Substitutions in an 80-residue minibinder against an outer membrane beta-barrel domain protein

The target is an outer membrane protein beta-barrel domain-containing protein from candidate division KSB1 bacterium.

Target sequence: MKNCRRMTAVLCALVLLTLANWPRAAHAQERQIRRTWGVSTYLQTAPINLVIPIWVTQQVVLAPLVNFNYLENSATTIGGGVALRIYPVMERVAPYWGVRAQAATVIPSGGGGSATGYAAAIYFGGEFFINPKFSLGVEPGVTVTLPPYSGPINVTTATVMVATVHF

Starting binder sequence: GKLARAQRNFKKEMKKLANKYDGKEEEKLGELLAQSTSLEDFKKKVREKGYDEDAAEEFLQDFQELVDKVADDFKRALAQ

Modelled complex:
Amino acid sequence: MKNCRRMTAVLCALVLLTLANWPRAAHAQERQIRRTWGVSTYLQTAPINLVIPIWVTQQVVLAPLVNFNYLENSATTIGGGVALRIYPVMERVAPYWGVRAQAATVIPSGGGGSATGYAAAIYFGGEFFINPKFSLGVEPGVTVTLPPYSGPINVTTATVMVATVHF
Amino acid sequence: GKLARAQRNFKKEMKKLANKYDGKEEEKLGELLAQSTSLEDFKKKVREKGYDEDAAEEFLQDFQELVDKVADDFKRALAQ
């Protein structure tokens, strides 16, 4: 209850901040790259295992994601979320901006109660399209986390490598 | 703004990396990394497929340097 309202407020603030800083260069510049969907992984992190970028338009991606972490004799974490990504200019090295919202449930192995945490992020990145099927990217971002079990809210920065296969 | 400058620097550095690895053999390293689930998986695939391990290590070092530079630039832009 309280965490849902706090997460909603955080998400709204992040969306507003992203929109306030969004450049008006959403015009289609180049259409050499034709994509419909893909499969992405973050090469340097374990919490996000599978991201499915879906090209809603030439410049806008909606990406559902799931993550899974199993620690024997400790806990299982299952989570999911959605990311929005916007490419102002589509070219072989294409910058983008976006927001991401996630929730994850921790299920302790020792019979403790399960609890759900939440996270929201703003990010920008750059994607190098090696060829029509493959791309590599770098994505810096800021994440606000409301941890499970009423832990303290935290804000972190991270920069990840992104590997994508396109279909 | 400072984020816009960081983004321009990032695009510039990405282009430098892309140009360095634009050769036919170098493109294969990028494709292999893009198909990998982790950096360890990439290194394993390099060994299993008989790719040049020294070239792959140099590629990872260059890519990691880009990631570190982008992270530093981004942190400085946010500290303002």

Every structure and every verdict on binding given here is computed by structure prediction; none has been measured.

The first round makes one substitution in the binder's helix 4, Val67→Ser. Predicted affinity for the target is lower than the baseline's, so the starting design stays. Val67 packs against the target's Val138, Thr159 and Met161. Ser67 still reaches Val138 and Met161 but loses Thr159, and the neighboring Leu66 no longer settles on Val138. A likely reason is that serine, smaller and more polar, fills this greasy patch less well.

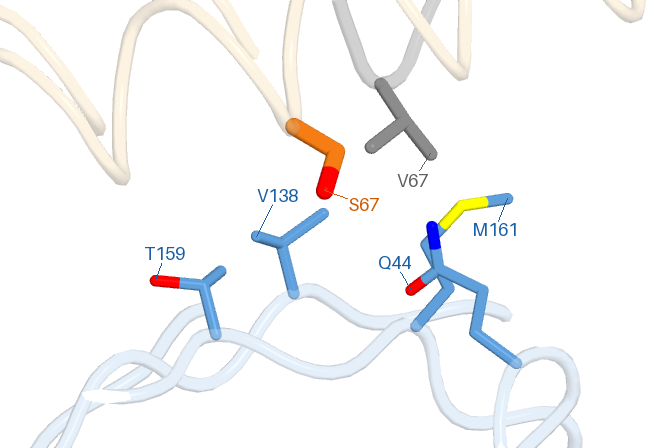
Close-up of Val67→Ser with the target's Gln44, Val138, Thr159 and Met161; the old side chain is gray, the new one orange and the target's residues blue. Dashes in these pictures mark polar contacts in a single prediction; some don't hold up in repeat predictions, and the text doesn't count them.

Round two pairs Glu26→Asp/Gln35→Met, both in helix 2. This is probably a worse binder, by prediction, and the baseline is unchanged. Residue 26 has no steady target contact in either form. Residue 35 packs on the target's Phe134 both as glutamine and as methionine. Elsewhere, the binder's Phe59 gains a contact with the target's Leu136 while Ala34 loses one with the same residue. These small shifts don't explain the drop, and the pairing leaves open which substitution is responsible.

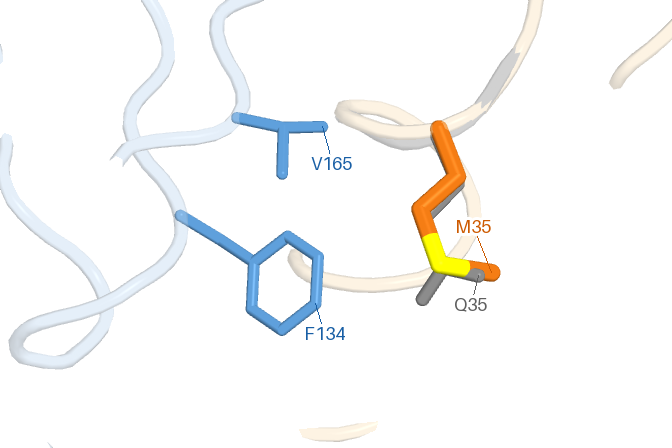
Close-up of Gln35→Met with the target's Phe134 and Val165.

Next comes Leu66→Gln, in helix 4 beside Val67. What it does, basically, is reduce binding, and the predicted loss is large; the starting design remains the baseline. Leu66 packs on the target's Val138, whereas Gln66 has no steady contact at all, and Val67 next door lets go of Thr159. The probable cause is polarity: glutamine offers an amide where the target presents a hydrophobic valine.

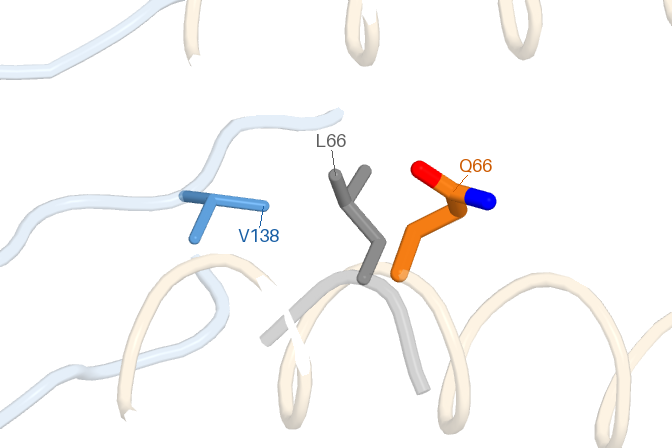
Close-up of Leu66→Gln with the target's Val138.

The fourth round tests Leu33→Trp in helix 2. Predicted affinity is far lower than the baseline's, and the substitution is dropped. Leu33 sits against two target residues, Leu43 and Leu136. With Trp33 the model can no longer place the binder on the target with any confidence, so there are no new contacts to interpret. Tryptophan is as hydrophobic as this spot could ask for, which makes its size the likelier problem.

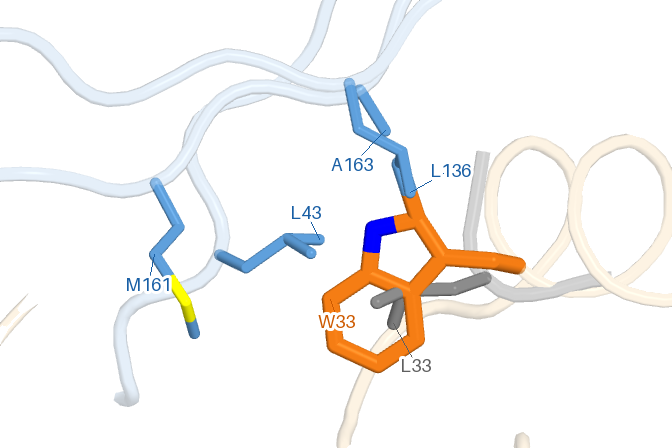
Close-up of Leu33→Trp with the target's Leu43, Leu136, Met161 and Ala163.

Round five joins Met14→Asn/Phe74→Ile, one in helix 1 and the other in helix 4. It is probably a much worse binder, on the computed evidence, and neither change is kept. Met14 packs on the target's Val93 and Phe128; Phe74 covers Phe124, Pro140, Gly141 and Val142. The variant's docking is too uncertain to show what replaces those contacts. Asparagine brings polarity to a hydrophobic contact and isoleucine gives up an aromatic ring, so either could plausibly hurt, but the round can't separate them.

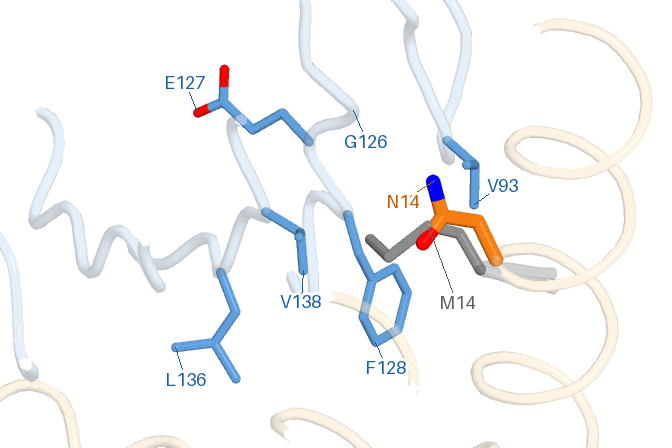
Close-up of Met14→Asn, the variant laid onto the earlier design's pose, with the target's Val93, Gly126, Glu127, Phe128, Leu136 and Val138.

Gly30→Ser, in helix 2, is the sixth substitution. What it does, basically, is weaken binding severely, according to the prediction, and the baseline holds. Gly30 makes only glancing contact with the target's Ile130 and Leu136, and the serine variant has no reliable docked arrangement. The added side chain is small, but a glycine this close to the target may leave little room for it.

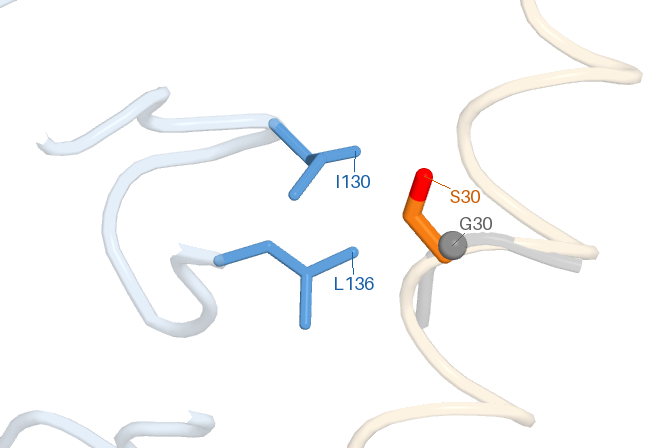
Close-up of Gly30→Ser with the target's Ile130 and Leu136.

The seventh round changes Ser36→Gly, in the loop after helix 2. Expected affinity is far below the baseline's, and serine is retained. Ser36 merely brushes the target's Thr41, Leu43 and Ala163, so the lost contacts alone don't account for so large an effect. Once glycine is in place, the binding pose becomes uncertain. Glycine makes a chain more flexible, and a looser loop is one possible explanation.

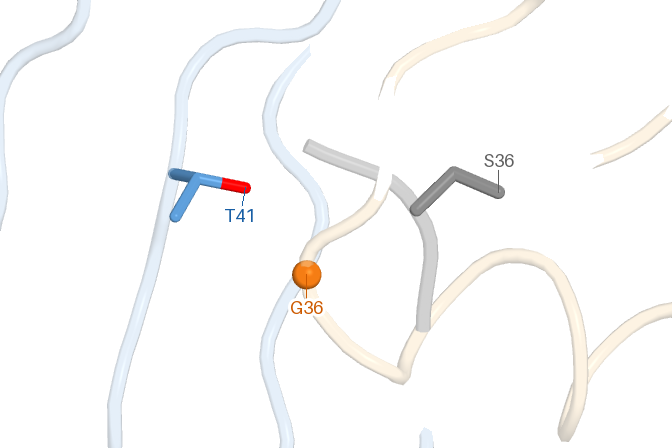
Close-up of Ser36→Gly with the target's Thr41.

Round eight returns to helix 2 with Glu31→Arg. This is probably a much worse binder, as modelled, and the baseline does not move. Glu31 hydrogen-bonds to the target's Asn131 and also packs on Phe134. Arg31 leaves the complex without a dependable pose, so its own contacts are unknown. The substitution reverses the charge and lengthens the side chain, and one or both may be poorly accommodated here.

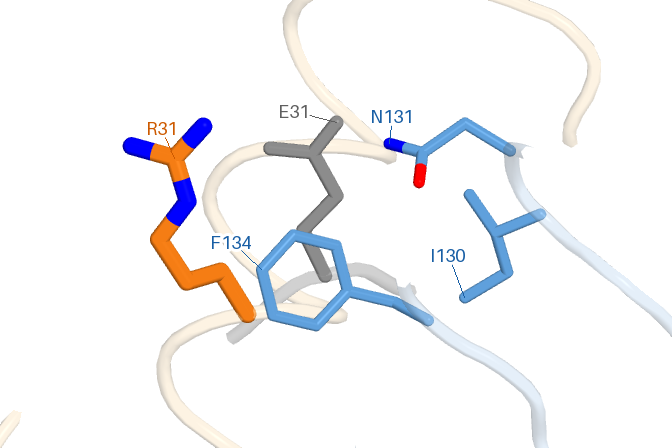
Close-up of Glu31→Arg with the target's Ile130, Asn131 and Phe134.

In round nine, Gln35→Trp/Phe74→Leu alters helix 2 and helix 4 together. What the pair does, basically, is cut predicted binding sharply, and it is not carried forward. Gln35 lies on the target's Phe134, and Phe74 on Phe124, Pro140, Gly141 and Val142. The new complex can't be positioned confidently. Residue 74 again loses its ring, as it did in round five, and again a second substitution accompanies it, so the blame stays shared.

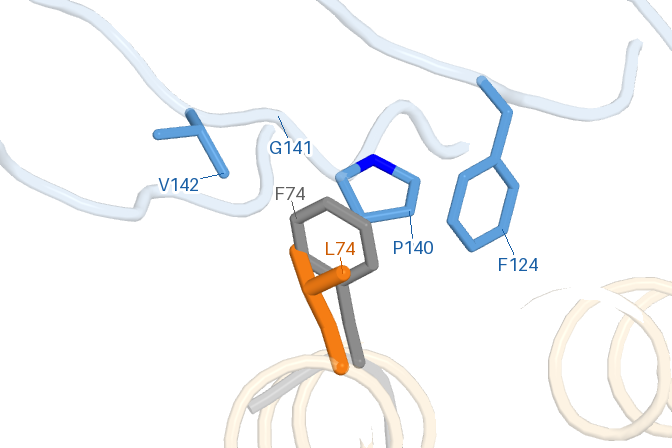
Close-up of Phe74→Leu with the target's Phe124, Pro140, Gly141 and Val142.

The tenth round combines Glu31→Trp/Ser36→Met. Computed affinity is far lower than the baseline's, and both original residues stay. Glu31 supplies the hydrogen bond to the target's Asn131 and the packing on Phe134, while Ser36 only grazes Thr41, Leu43 and Ala163. No trustworthy interface emerges for the variant. Both new side chains are bulky and hydrophobic, and tryptophan can't replace glutamate's negative charge; which change matters more is unresolved.

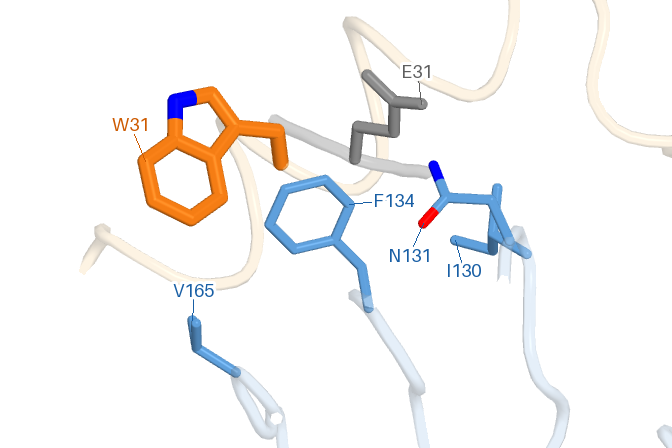
Close-up of Glu31→Trp with the target's Ile130, Asn131, Phe134 and Val165.

Round eleven makes Leu39→Met/Ala71→Val, in helices 3 and 4. It is probably a much worse binder, again by prediction, and the starting design is still the baseline. Leu39 packs on the target's Leu43, and Ala71 lightly touches Thr159. Both substitutions are conservative and keep the surface hydrophobic, yet the docked position is lost. The contacts offer no clear reason for so large a fall.

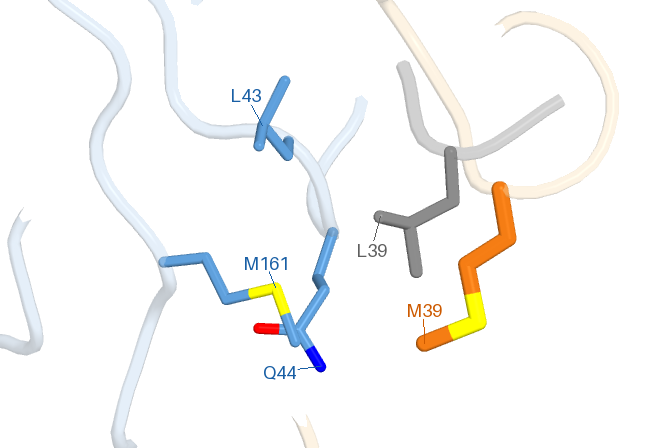
Close-up of Leu39→Met, the variant laid onto the earlier design's pose, with the target's Leu43, Gln44 and Met161.

Round twelve is Leu17→Phe, in helix 1. What it does, basically, is boost binding, in the model's estimate, and Phe17 joins the baseline. Leu17 has no steady contact with the target, whereas Phe17 packs on the target's Phe128. The binder's Leu39 also picks up Met161. There are losses too: Ala34 leaves Leu136, and Gln64 gives up its hydrogen bond to Gln44. The new contact between aromatic side chains probably outweighs them.

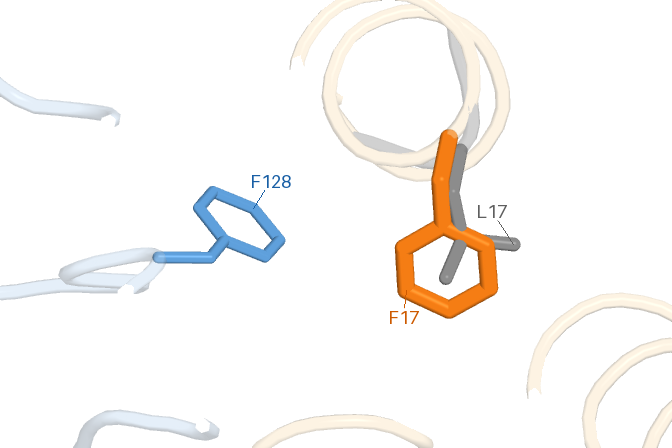
Close-up of Leu17→Phe with the target's Phe128.

On that new baseline, round thirteen tries Met14→Arg/Glu27→Arg, in helices 1 and 2. Predicted affinity is far lower than the baseline's, and neither arginine is kept. Met14 now touches the target's Val93, Gly126, Glu127, Phe128 and Val138; Glu27 packs on Ile130 and hydrogen-bonds to Asn131. The arginine variant has no well-defined pose. Putting a charge where methionine meets mostly hydrophobic neighbors is a plausible fault, though the change at 27 could contribute as much.

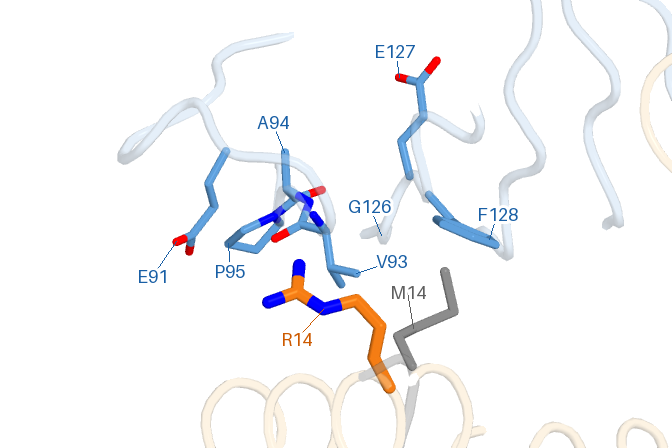
Close-up of Met14→Arg, the variant laid onto the earlier design's pose, with the target's Glu91, Val93, Ala94, Pro95, Gly126, Glu127 and Phe128.

Round fourteen, Phe63→Gln, goes back to helix 4. This is probably a much worse binder, the computation suggests, and the Phe17 design remains the baseline. Phe63 packs on the target's Val138 and Met161, and with Gln63 the model loses its grip on how the two proteins meet. As with Leu66→Gln, a polar amide replaces a hydrophobic side chain facing Val138, and that mismatch is the likely cause.

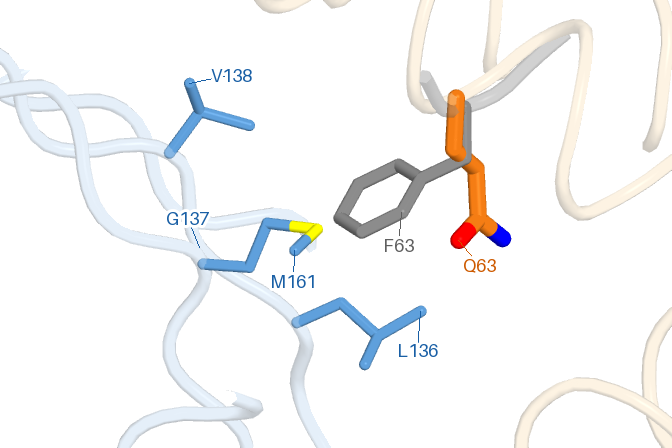
Close-up of Phe63→Gln, the variant laid onto the earlier design's pose, with the target's Leu136, Gly137, Val138 and Met161.

The fifteenth round pairs Phe10→Met/Lys24→Glu, in helices 1 and 2. What the pair does, basically, is improve predicted binding, and both substitutions enter the baseline alongside Phe17. Phe10 packs on the target's Gly125, Gly126 and Val138; Met10 keeps the two glycines and exchanges Val138 for Phe124. Residue 24 has no steady target contact before or after. Around them, Ala6 gains Phe124 and Phe74 gains Thr157, while Met14 loses Phe128. Methionine's flexible chain may suit the glycine surface, but the share owed to Glu24 is unknown.

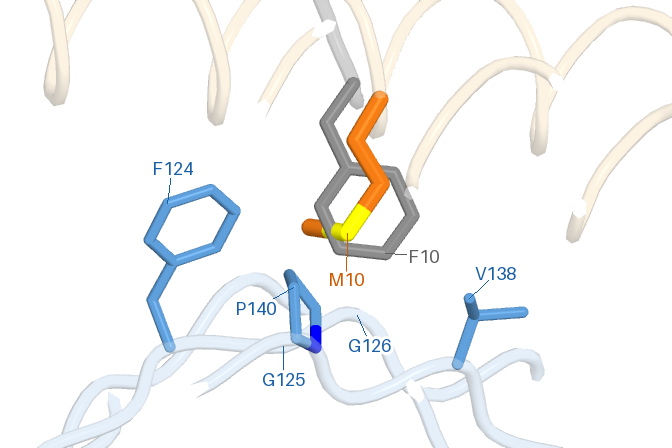
Close-up of Phe10→Met with the target's Phe124, Gly125, Gly126, Val138 and Pro140.

Round sixteen takes Gln7→Met/Asp22→Ser, in helix 1 and the loop that follows it. Expected affinity is similar to the baseline's, so the baseline is left alone. Gln7 packs on the target's Pro95 and Phe124, and its side chain hydrogen-bonds to the backbone of Tyr96. Met7 keeps only Phe124. Asp22 forms a salt bridge with Arg92, which Ser22 replaces with a hydrogen bond. Ala6 also leaves Phe124. These losses would suggest some cost, but the prediction shows none overall, and the contacts don't say what compensates.

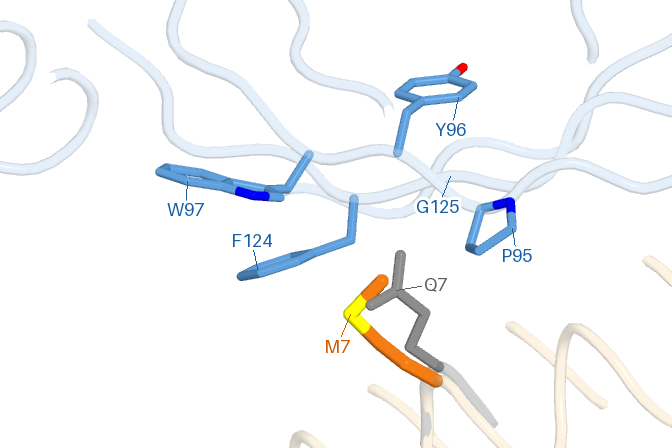
Close-up of Gln7→Met with the target's Pro95, Tyr96, Trp97, Phe124 and Gly125.

The last round is Met14→Ile, in helix 1. This is probably a neutral change, as far as the model can tell, and methionine stays. Met14 packs on the target's Val93, Gly126, Glu127 and Val138; Ile14 keeps Val93 and Gly126 only, and Ala6 drops its contact with Phe124. Isoleucine remains hydrophobic, which may be why the shorter contact list costs so little.

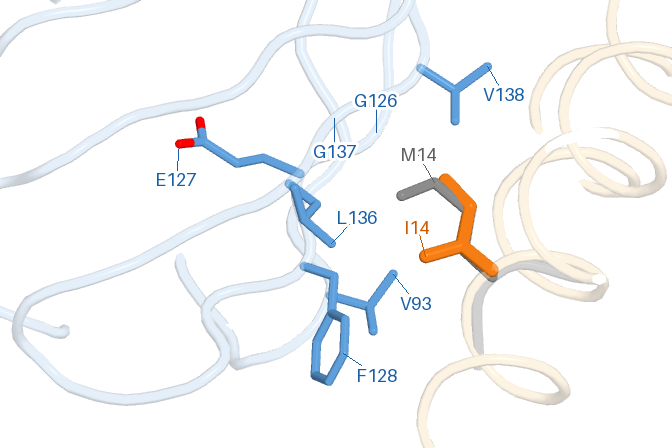
Close-up of Met14→Ile with the target's Val93, Gly126, Glu127, Phe128, Leu136, Gly137 and Val138.

The best design is therefore the one from round fifteen, with Phe10→Met, Leu17→Phe and Lys24→Glu, and it is predicted to bind far better than the start.

Final binder sequence: GKLARAQRNMKKEMKKFANKYDGEEEEKLGELLAQSTSLEDFKKKVREKGYDEDAAEEFLQDFQELVDKVADDFKRALAQ

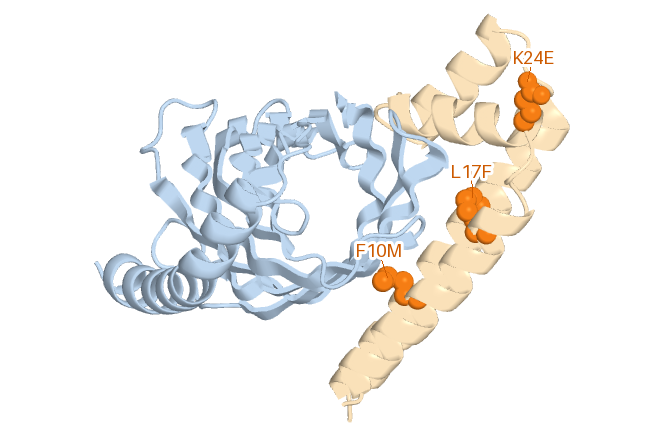
The whole final complex, target pale blue and binder pale orange, with the side chains that differ from the start as orange spheres.

Taken together, the predictions favor a binder that lays a hydrophobic surface over this target. In helix 4, positions 63, 66 and 67 meet the strand residues around Val138 and Met161 and need hydrophobic side chains; a polar replacement is costly at each, tested alone. Phe74 covers Phe124 and the Pro140 to Val142 stretch, and keeping its ring looks prudent, though both replacements came with a partner.

In helix 1, position 17 favors an aromatic side chain that reaches Phe128. Position 14 tolerates methionine or isoleucine, while asparagine and arginine fare badly there, each in a pair. Methionine at 10 suits the Gly125 and Gly126 surface, with the caveat that it arrived with Glu24.

Helix 2 and its loop leave less freedom. The predictions favor leucine over tryptophan at 33, glycine over serine at 30, serine over glycine at 36, and glutamate at 31, where it hydrogen-bonds to Asn131. The salt bridge from Asp22 to Arg92 seems less critical, since serine there, combined with Met7, is about neutral. What to avoid, then, is polar side chains against the Val138 patch, added bulk at 30 and 33, and arginine at 31.